# Side-chain preferences of a minibinder against a truncated hemoglobin

A helical protein surface that mixes small hydrophobic side chains with arginines, histidines and an aspartate poses a chemical problem: a binder must displace water from the nonpolar parts while compensating any polar groups it buries. The site examined here is such a surface, on the group 1 truncated hemoglobin of Bailinhaonella thermotolerans.

Target sequence: MDLSVYERLGGSYTLARVIPHFYVRLLTDSALAGRLRGVDVGRLACRQLEFLGALMGGPPMGRDVDLAGAHRRLGITDGDFDRAVAHLAESLRAHGATAEEAEVVVECVGLFRDQIVSAPVDTA

Starting minibinder, 87 residues: SEEEFEFDEDDKELMKELINAVANGKSYEDLLKIFRNFIKKTGYTLSEAKPILPMASDIFALKFGVPEEEIIEELKEIINEVEEEEQ

Predicted structure:
């Protein structure tokens, strides 16, 4: 009766568009691209496909992801995190998410901020 | 078994190669070559490649600013060319 965001958007097929779109946005954003230097971004993208799917109500594959370990060396700040989730919201909206659906997903990702941001910093 | 995923391991490999090419500053032509090599390796027909064309075209359009419709047609032409070469 009620569909998850995952199912409503088309499941794995739509996420397979959202994730690469998101990473290409990150790689072309000069404020963020440096954080991905030396990273196997393609492999990271595949892992994020599973993580985002679970957050949107798809298969619970992201529970075993070590987010802190995966992001420890990247030096991600709170500002970087905010900028990255704005890109994610845009990629979701570009692929059929309503503003409300994109906001819910971004809020869910936000619950993992402390695992992704490398050090506590006072944000402006 | 395999019914739960529409984006199989071959498709994921294409995604990884295209994303990494963008990360390494590869040219438009280099990404087209990656796609051509993928089609040659998998033997995908146009019908089989149809689910991945939107993913591939998004990457090209976003990186190089080319209309997605033009990219999709170019990728379809590559598939046709590979099919003709392998008759």

All structures and changes in binding come from computational prediction, and none is a laboratory measurement. Mutations are always in the binder, and each mutant is compared with the parent sequence, meaning the best design up to that point.

## Helix 1, helix 3 and the N-terminal loop

I19L alters a helix 1 isoleucine that rests against target Pro20, Val41 and Gly42. Predicted affinity increases, and this mutant becomes the parent sequence. Leucine keeps target Pro20 and exchanges the other contacts for Tyr23, while binder Val22 loses touch with target Val24. Moving the branch point away from the backbone probably lets the side chain fit better against the aromatic ring.

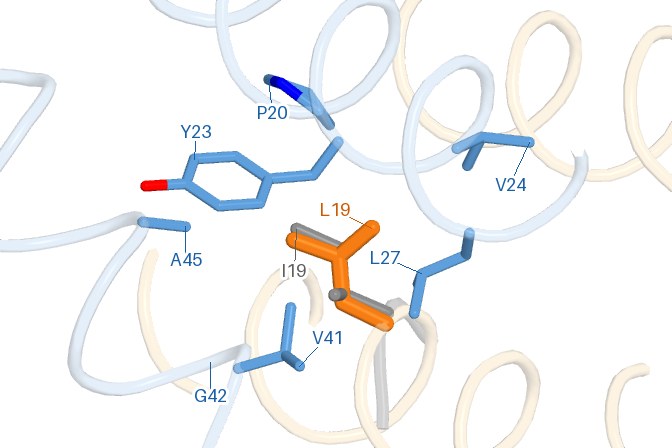
I19L, with the old side chain gray, the new one orange and target residues, including Pro20, Tyr23 and Val41, blue. Here and below, any dashes link polar atoms that lie close in one sampled model; the description keeps to bonds found in a majority of the models.

E2P, K16M and L62H come together. Binder Glu2 has no persistent partner, Lys16 lies on target Gly42 and Cys46, and Leu62 in helix 3 covers target His21, Val24 and Arg25. The combination decreases predicted affinity. Pro2 reaches target Tyr13, Met16 keeps the lysine's contacts, and His62 gives up target His21 while hydrogen bonding to Thr28. The more polar residue at position 62 may be responsible, but this mutant does not isolate it.

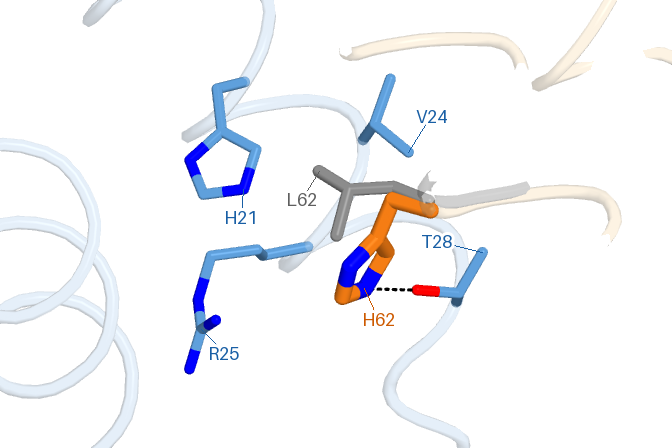
L62H beside target His21, Val24, Arg25 and Thr28.

In the N-terminal loop, F5Y adds a hydroxyl to a ring that touches target Ser12 and Tyr13. Predicted affinity is essentially unchanged, so Phe5 stays. Tyrosine retains the backbone hydrogen bond to target Ser12 and the contact with Tyr13, suggesting that the packing it loses against Ser12 matters little.

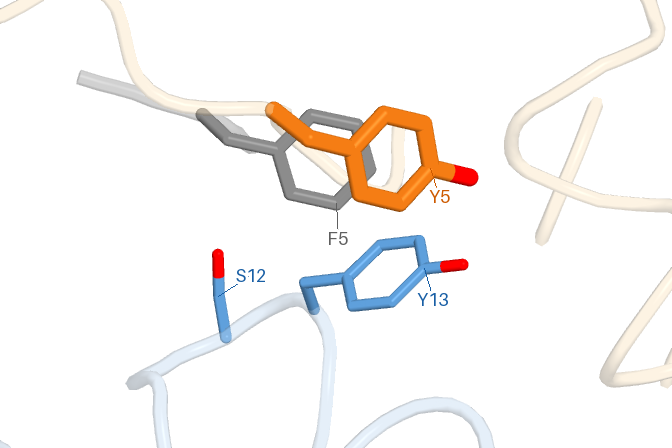
F5Y with target Ser12 and Tyr13.

## Helix 2 and the face of helix 3

N37D places a negative charge at a helix 2 position with no lasting target contact. Predicted affinity holds level, and the mutation is set aside. Aspartate finds no partner either, which probably explains the indifference.

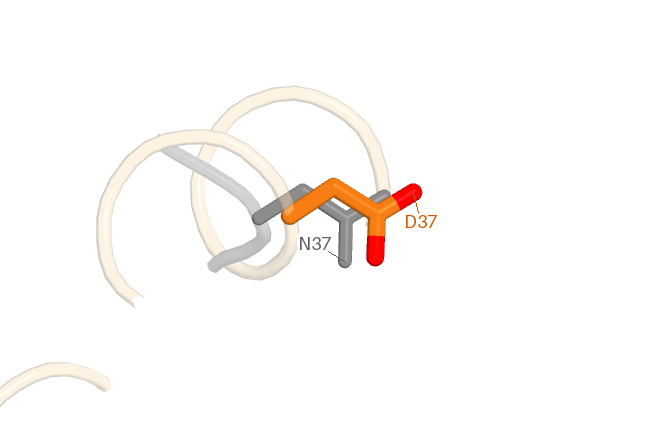
N37D, with no target residue near enough to draw.

F5L, P54A and M55Y change the loop phenylalanine on target Ser12 and Tyr13, along with two helix 3 residues: Pro54, next to target Arg17, and Met55, next to target Pro20. Predicted affinity decreases. Ala54 and Tyr55 keep those neighbors, but Leu5 loses both the packing and the backbone hydrogen bond. Release of the loop is a plausible cause, although the helix 3 mutations may contribute.

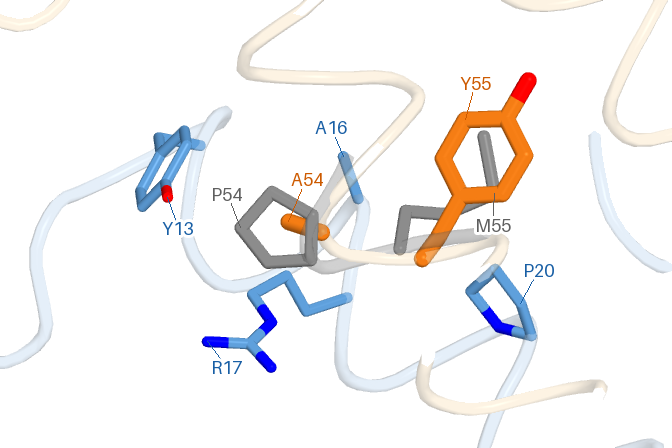
M55Y and P54A near target Tyr13, Ala16, Arg17 and Pro20.

L62H alone replaces the leucine that spans target His21, Val24 and Arg25. It is enough to decrease predicted affinity. Histidine again hydrogen bonds to target Thr28 and loses His21, so the new polar interaction apparently fails to repay the loss of leucine's nonpolar fit.

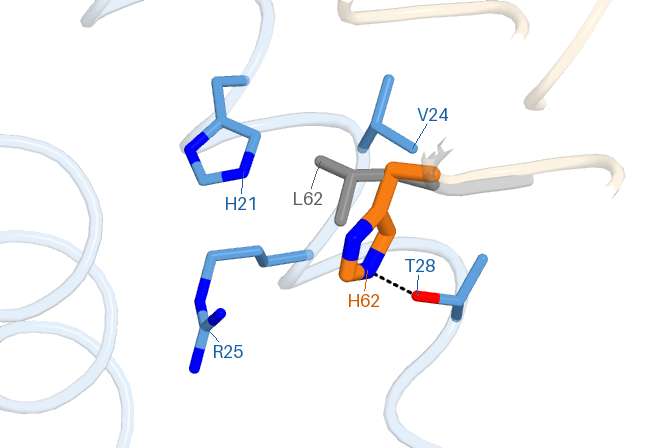
L62H as a single mutation, among target His21, Val24, Arg25 and Thr28.

I59R substitutes arginine for the helix 3 isoleucine seated on target Pro20 and Val24. Predicted affinity decreases sharply, and the binder can no longer be placed reliably on the target. A long, charged side chain is probably costly to bury against two residues that offer it only hydrocarbon.

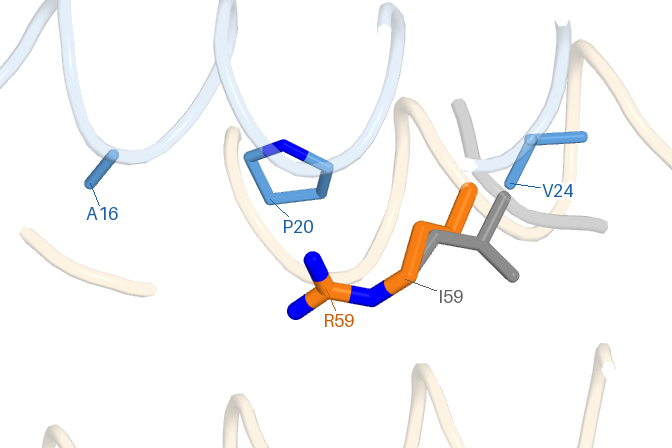
I59R with target Ala16, Pro20 and Val24.

## Polar and nonpolar contacts of helices 1 and 3

N20E changes a helix 1 asparagine that hydrogen bonds to target Asp40 and to the backbone of target Val41 and Gly42. The result is a decrease in predicted affinity. Those bonds disappear, and glutamate brings its negative charge close to target Asp40. This spot appears to suit a neutral amide, which can donate hydrogen bonds as well as accept them.

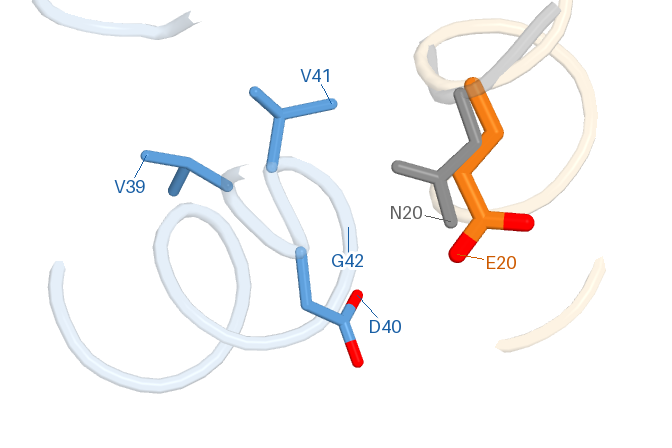
N20E facing target Val39, Asp40, Val41 and Gly42.

P51E replaces a helix 3 proline that leans on target Tyr13. There is no appreciable change in predicted affinity, and the parent sequence stands. Glutamate touches the same tyrosine, so this contact does not seem to require proline's ring.

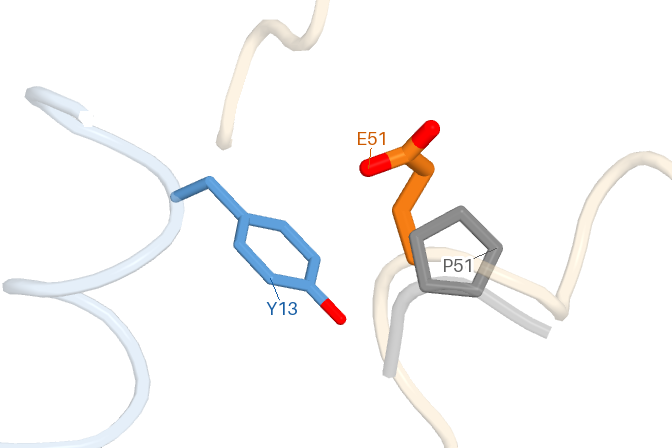
P51E next to target Tyr13.

M15V, L19K and I59R alter residues that converge on target Pro20. Met15 also reaches target Ala45, Cys46 and Leu49, Leu19 meets target Tyr23, and Ile59 meets target Val24. A large decrease in predicted affinity follows, with no dependable bound arrangement. I59R does this by itself, so the effects of shortening position 15 and charging position 19 cannot be read separately.

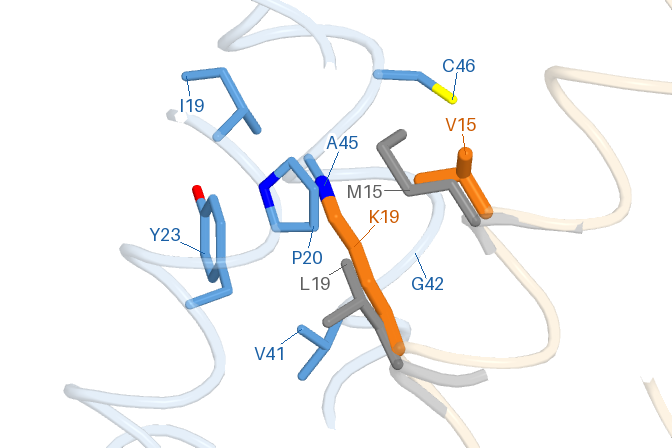
M15V and L19K laid onto the parent's pose, near target Pro20, Tyr23, Ala45 and Cys46.

K12R exchanges one basic residue for another where helix 1 meets target Cys46. Predicted affinity stays about the same, and Lys12 is retained. Arginine makes the same contact, presumably because either long side chain can lie against the cysteine.

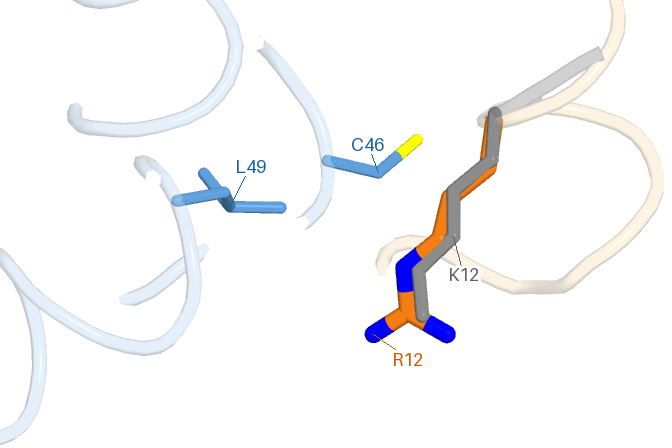
K12R with target Cys46 and Leu49.

E6H, A23M and P54K involve a loop glutamate that grazes target Ser12, a helix 1 alanine on target Leu27, and the proline on target Arg17. Together they decrease predicted affinity greatly. His6 has no stable contact, Met23 touches target Val41 as well as Leu27, and Lys54 remains against target Arg17. Crowding at position 23 or repulsion between lysine and arginine could be responsible, but neither is tested alone.

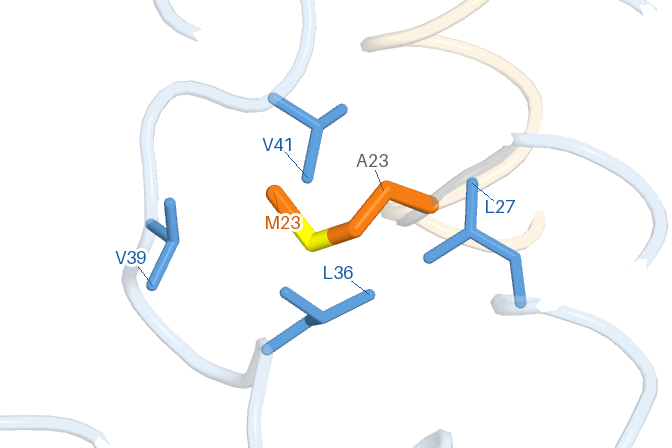
A23M among target Leu27, Leu36, Val39 and Val41.

## Around the target's arginines, histidines and cysteine

P51N, D58V and E83A are combined. Pro51 touches target Tyr13, Asp58 in helix 3 forms a salt bridge with target Arg17 and a hydrogen bond to His95, and Glu83 in helix 4 has no regular target partner. Predicted affinity decreases. Asn51 keeps the tyrosine contact and Ala83 stays unengaged, while Val58 rests against target Arg17 and His21 without either polar bond. Loss of the aspartate's pairing is the likeliest explanation, though it is not isolated.

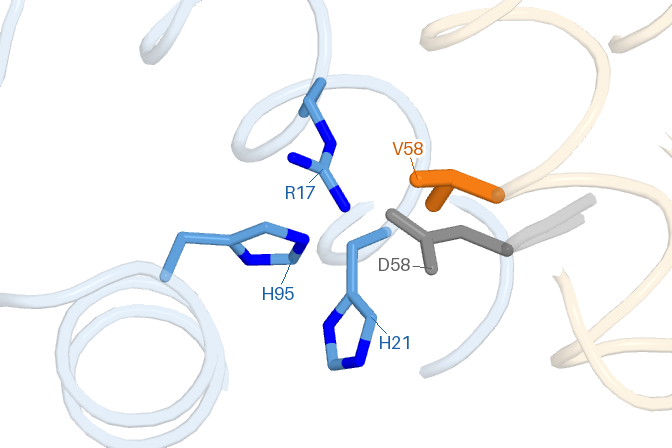
D58V beside target Arg17, His21 and His95.

S1F, E3D and L62F change two loop residues that do not engage the target, plus the leucine over target His21, Val24 and Arg25. This mutant shows a steep decrease in predicted affinity. Phe1 and Asp3 remain free, and Phe62 keeps the leucine's neighbors while adding target Thr28. These contacts do not explain the loss, although the larger ring may fit less comfortably.

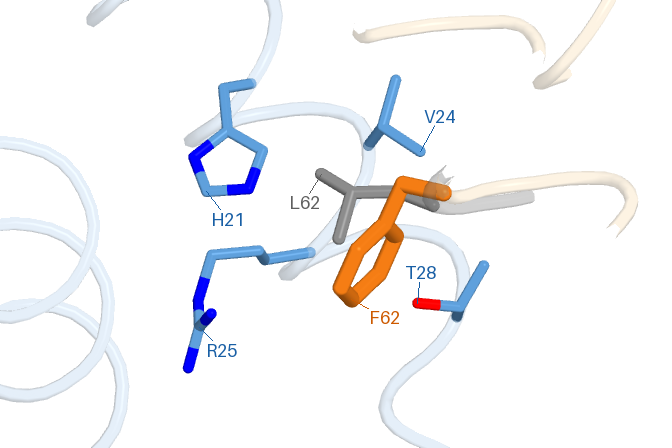
L62F against target His21, Val24, Arg25 and Thr28.

M15Q, D58N and L62N put amides in place of the methionine on target Pro20, Ala45, Cys46 and Leu49, the aspartate paired with target Arg17 and His95, and the leucine over target His21, Val24 and Arg25. Predicted affinity decreases severely, and no trustworthy model of the complex emerges. Making two hydrophobic contacts polar while neutralizing a salt-bridge partner probably removes too much at once.

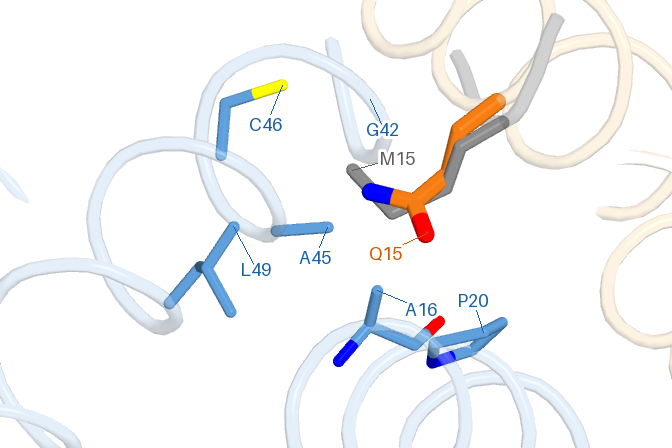
M15Q with target Pro20, Ala45, Cys46 and Leu49 among its neighbors.

K16A, N20D and P51Y affect the lysine on target Gly42 and Cys46, the asparagine bonded to target Asp40 and the adjoining backbone, and the proline on target Tyr13. Relative to the parent sequence, predicted affinity decreases. Ala16 retains only target Gly42, Tyr51 keeps target Tyr13, and Asp20 loses the hydrogen bonds. As with N20E, an acid seems a poor substitute for the amide, though the other mutations may share the cost.

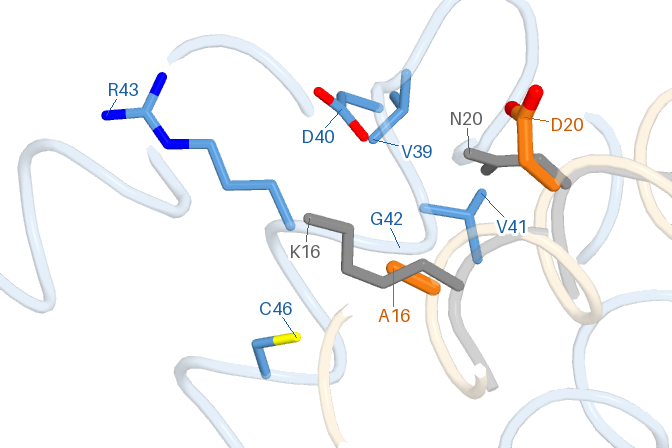
N20D and K16A near target Asp40, Val41, Gly42 and Cys46.

M15F, P51E and L62V alter the methionine between target Pro20, Ala45, Cys46 and Leu49, the proline on target Tyr13, and the leucine on target His21, Val24 and Arg25. The decrease in predicted affinity is large. Glu51 and Val62 keep their partners, but Phe15 makes no sustained contact, and binder Lys12 loses target Cys46. Since P51E alone is neutral, the cause probably lies with the rigid ring at position 15, the shorter valine at 62, or both.

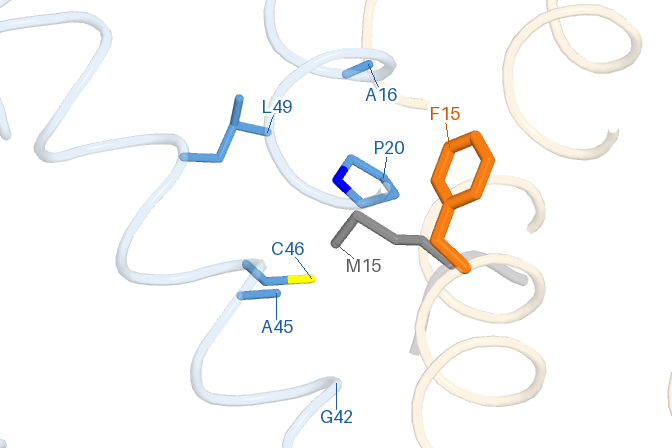
M15F near target Ala16, Pro20, Ala45, Cys46 and Leu49.

## The rim of the interface and beyond

E2P, N37D and K63R change two residues without stable target contacts and a helix 3 lysine that only brushes target Val24 and Thr28. Predicted affinity increases, and all three mutations enter the parent sequence. Pro2 lies against target Tyr13, Asp37 remains unengaged, and Arg63 is as marginal as the lysine. Proline may help by stiffening the loop and meeting the aromatic ring, but its share is not isolated. Its earlier appearance was alongside L62H, which could have masked a benefit.

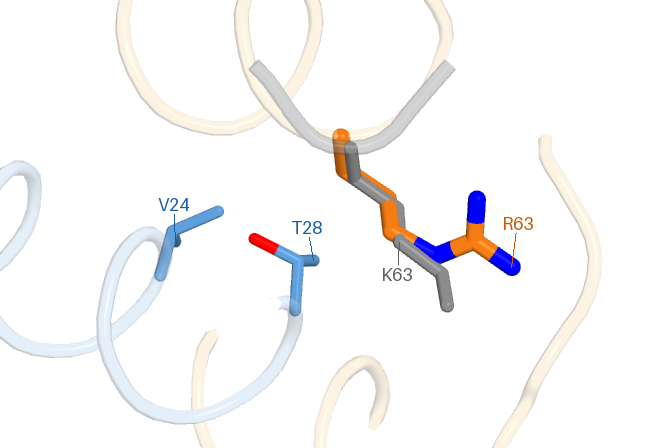
K63R with target Val24 and Thr28.

N24E in helix 1, Y44L in a loop and F60L in helix 3 all replace residues that lack a consistent target partner. Predicted affinity is little altered, and the parent sequence is kept. None of the new side chains engages the target. Binder Phe5 loses its packing against target Ser12, again without evident cost.

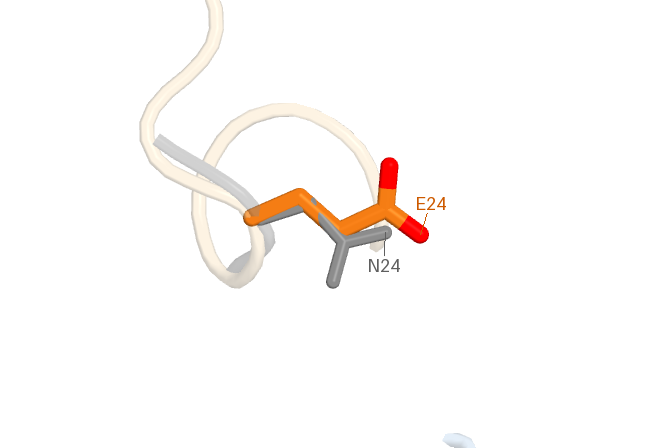
N24E, with no target residue within drawing distance.

## The complete interface

The best design carries E2P, I19L, N37D and K63R. Its predicted affinity is higher than that of the starting design, and its interface is modelled with confidence.

Final sequence: SPEEFEFDEDDKELMKELLNAVANGKSYEDLLKIFRDFIKKTGYTLSEAKPILPMASDIFALRFGVPEEEIIEELKEIINEVEEEEQ

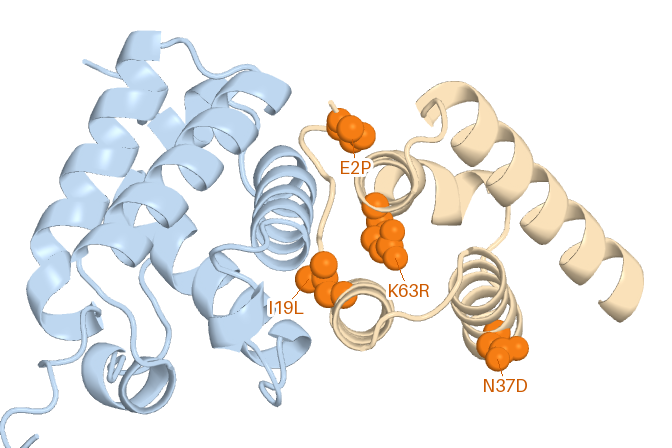
The final complex, with the target pale blue, the binder pale orange and the side chains changed by E2P, I19L, N37D and K63R as orange spheres.

The predictions favor a binder that surrounds target Pro20 and its neighbors with nonaromatic hydrophobic side chains: Met15, Leu19, Met55, Ile59 and Leu62. Single mutations support leucine over isoleucine at position 19, isoleucine over arginine at 59, and leucine over histidine at 62. Support for the methionines rests on their contacts and on combined mutants.

Around this center, the predictions favor matched polar groups. Binder Asn20 offers a neutral amide to target Asp40 and the nearby backbone, while Asp58 and the unvaried Glu68 offer negative charge to target Arg17. In the binder's loop, Pro2 and an aromatic residue at position 5 appear to suit target Tyr13. Positions 12, 37 and 51 tolerate the single mutations tried.

The changes to avoid, by these predictions, are a positive charge at position 59, an acid at 20 and histidine at 62. Less directly, they argue against removing the charge at 58 or reshaping the side chains at 15 and 62, even when the replacement is also hydrophobic.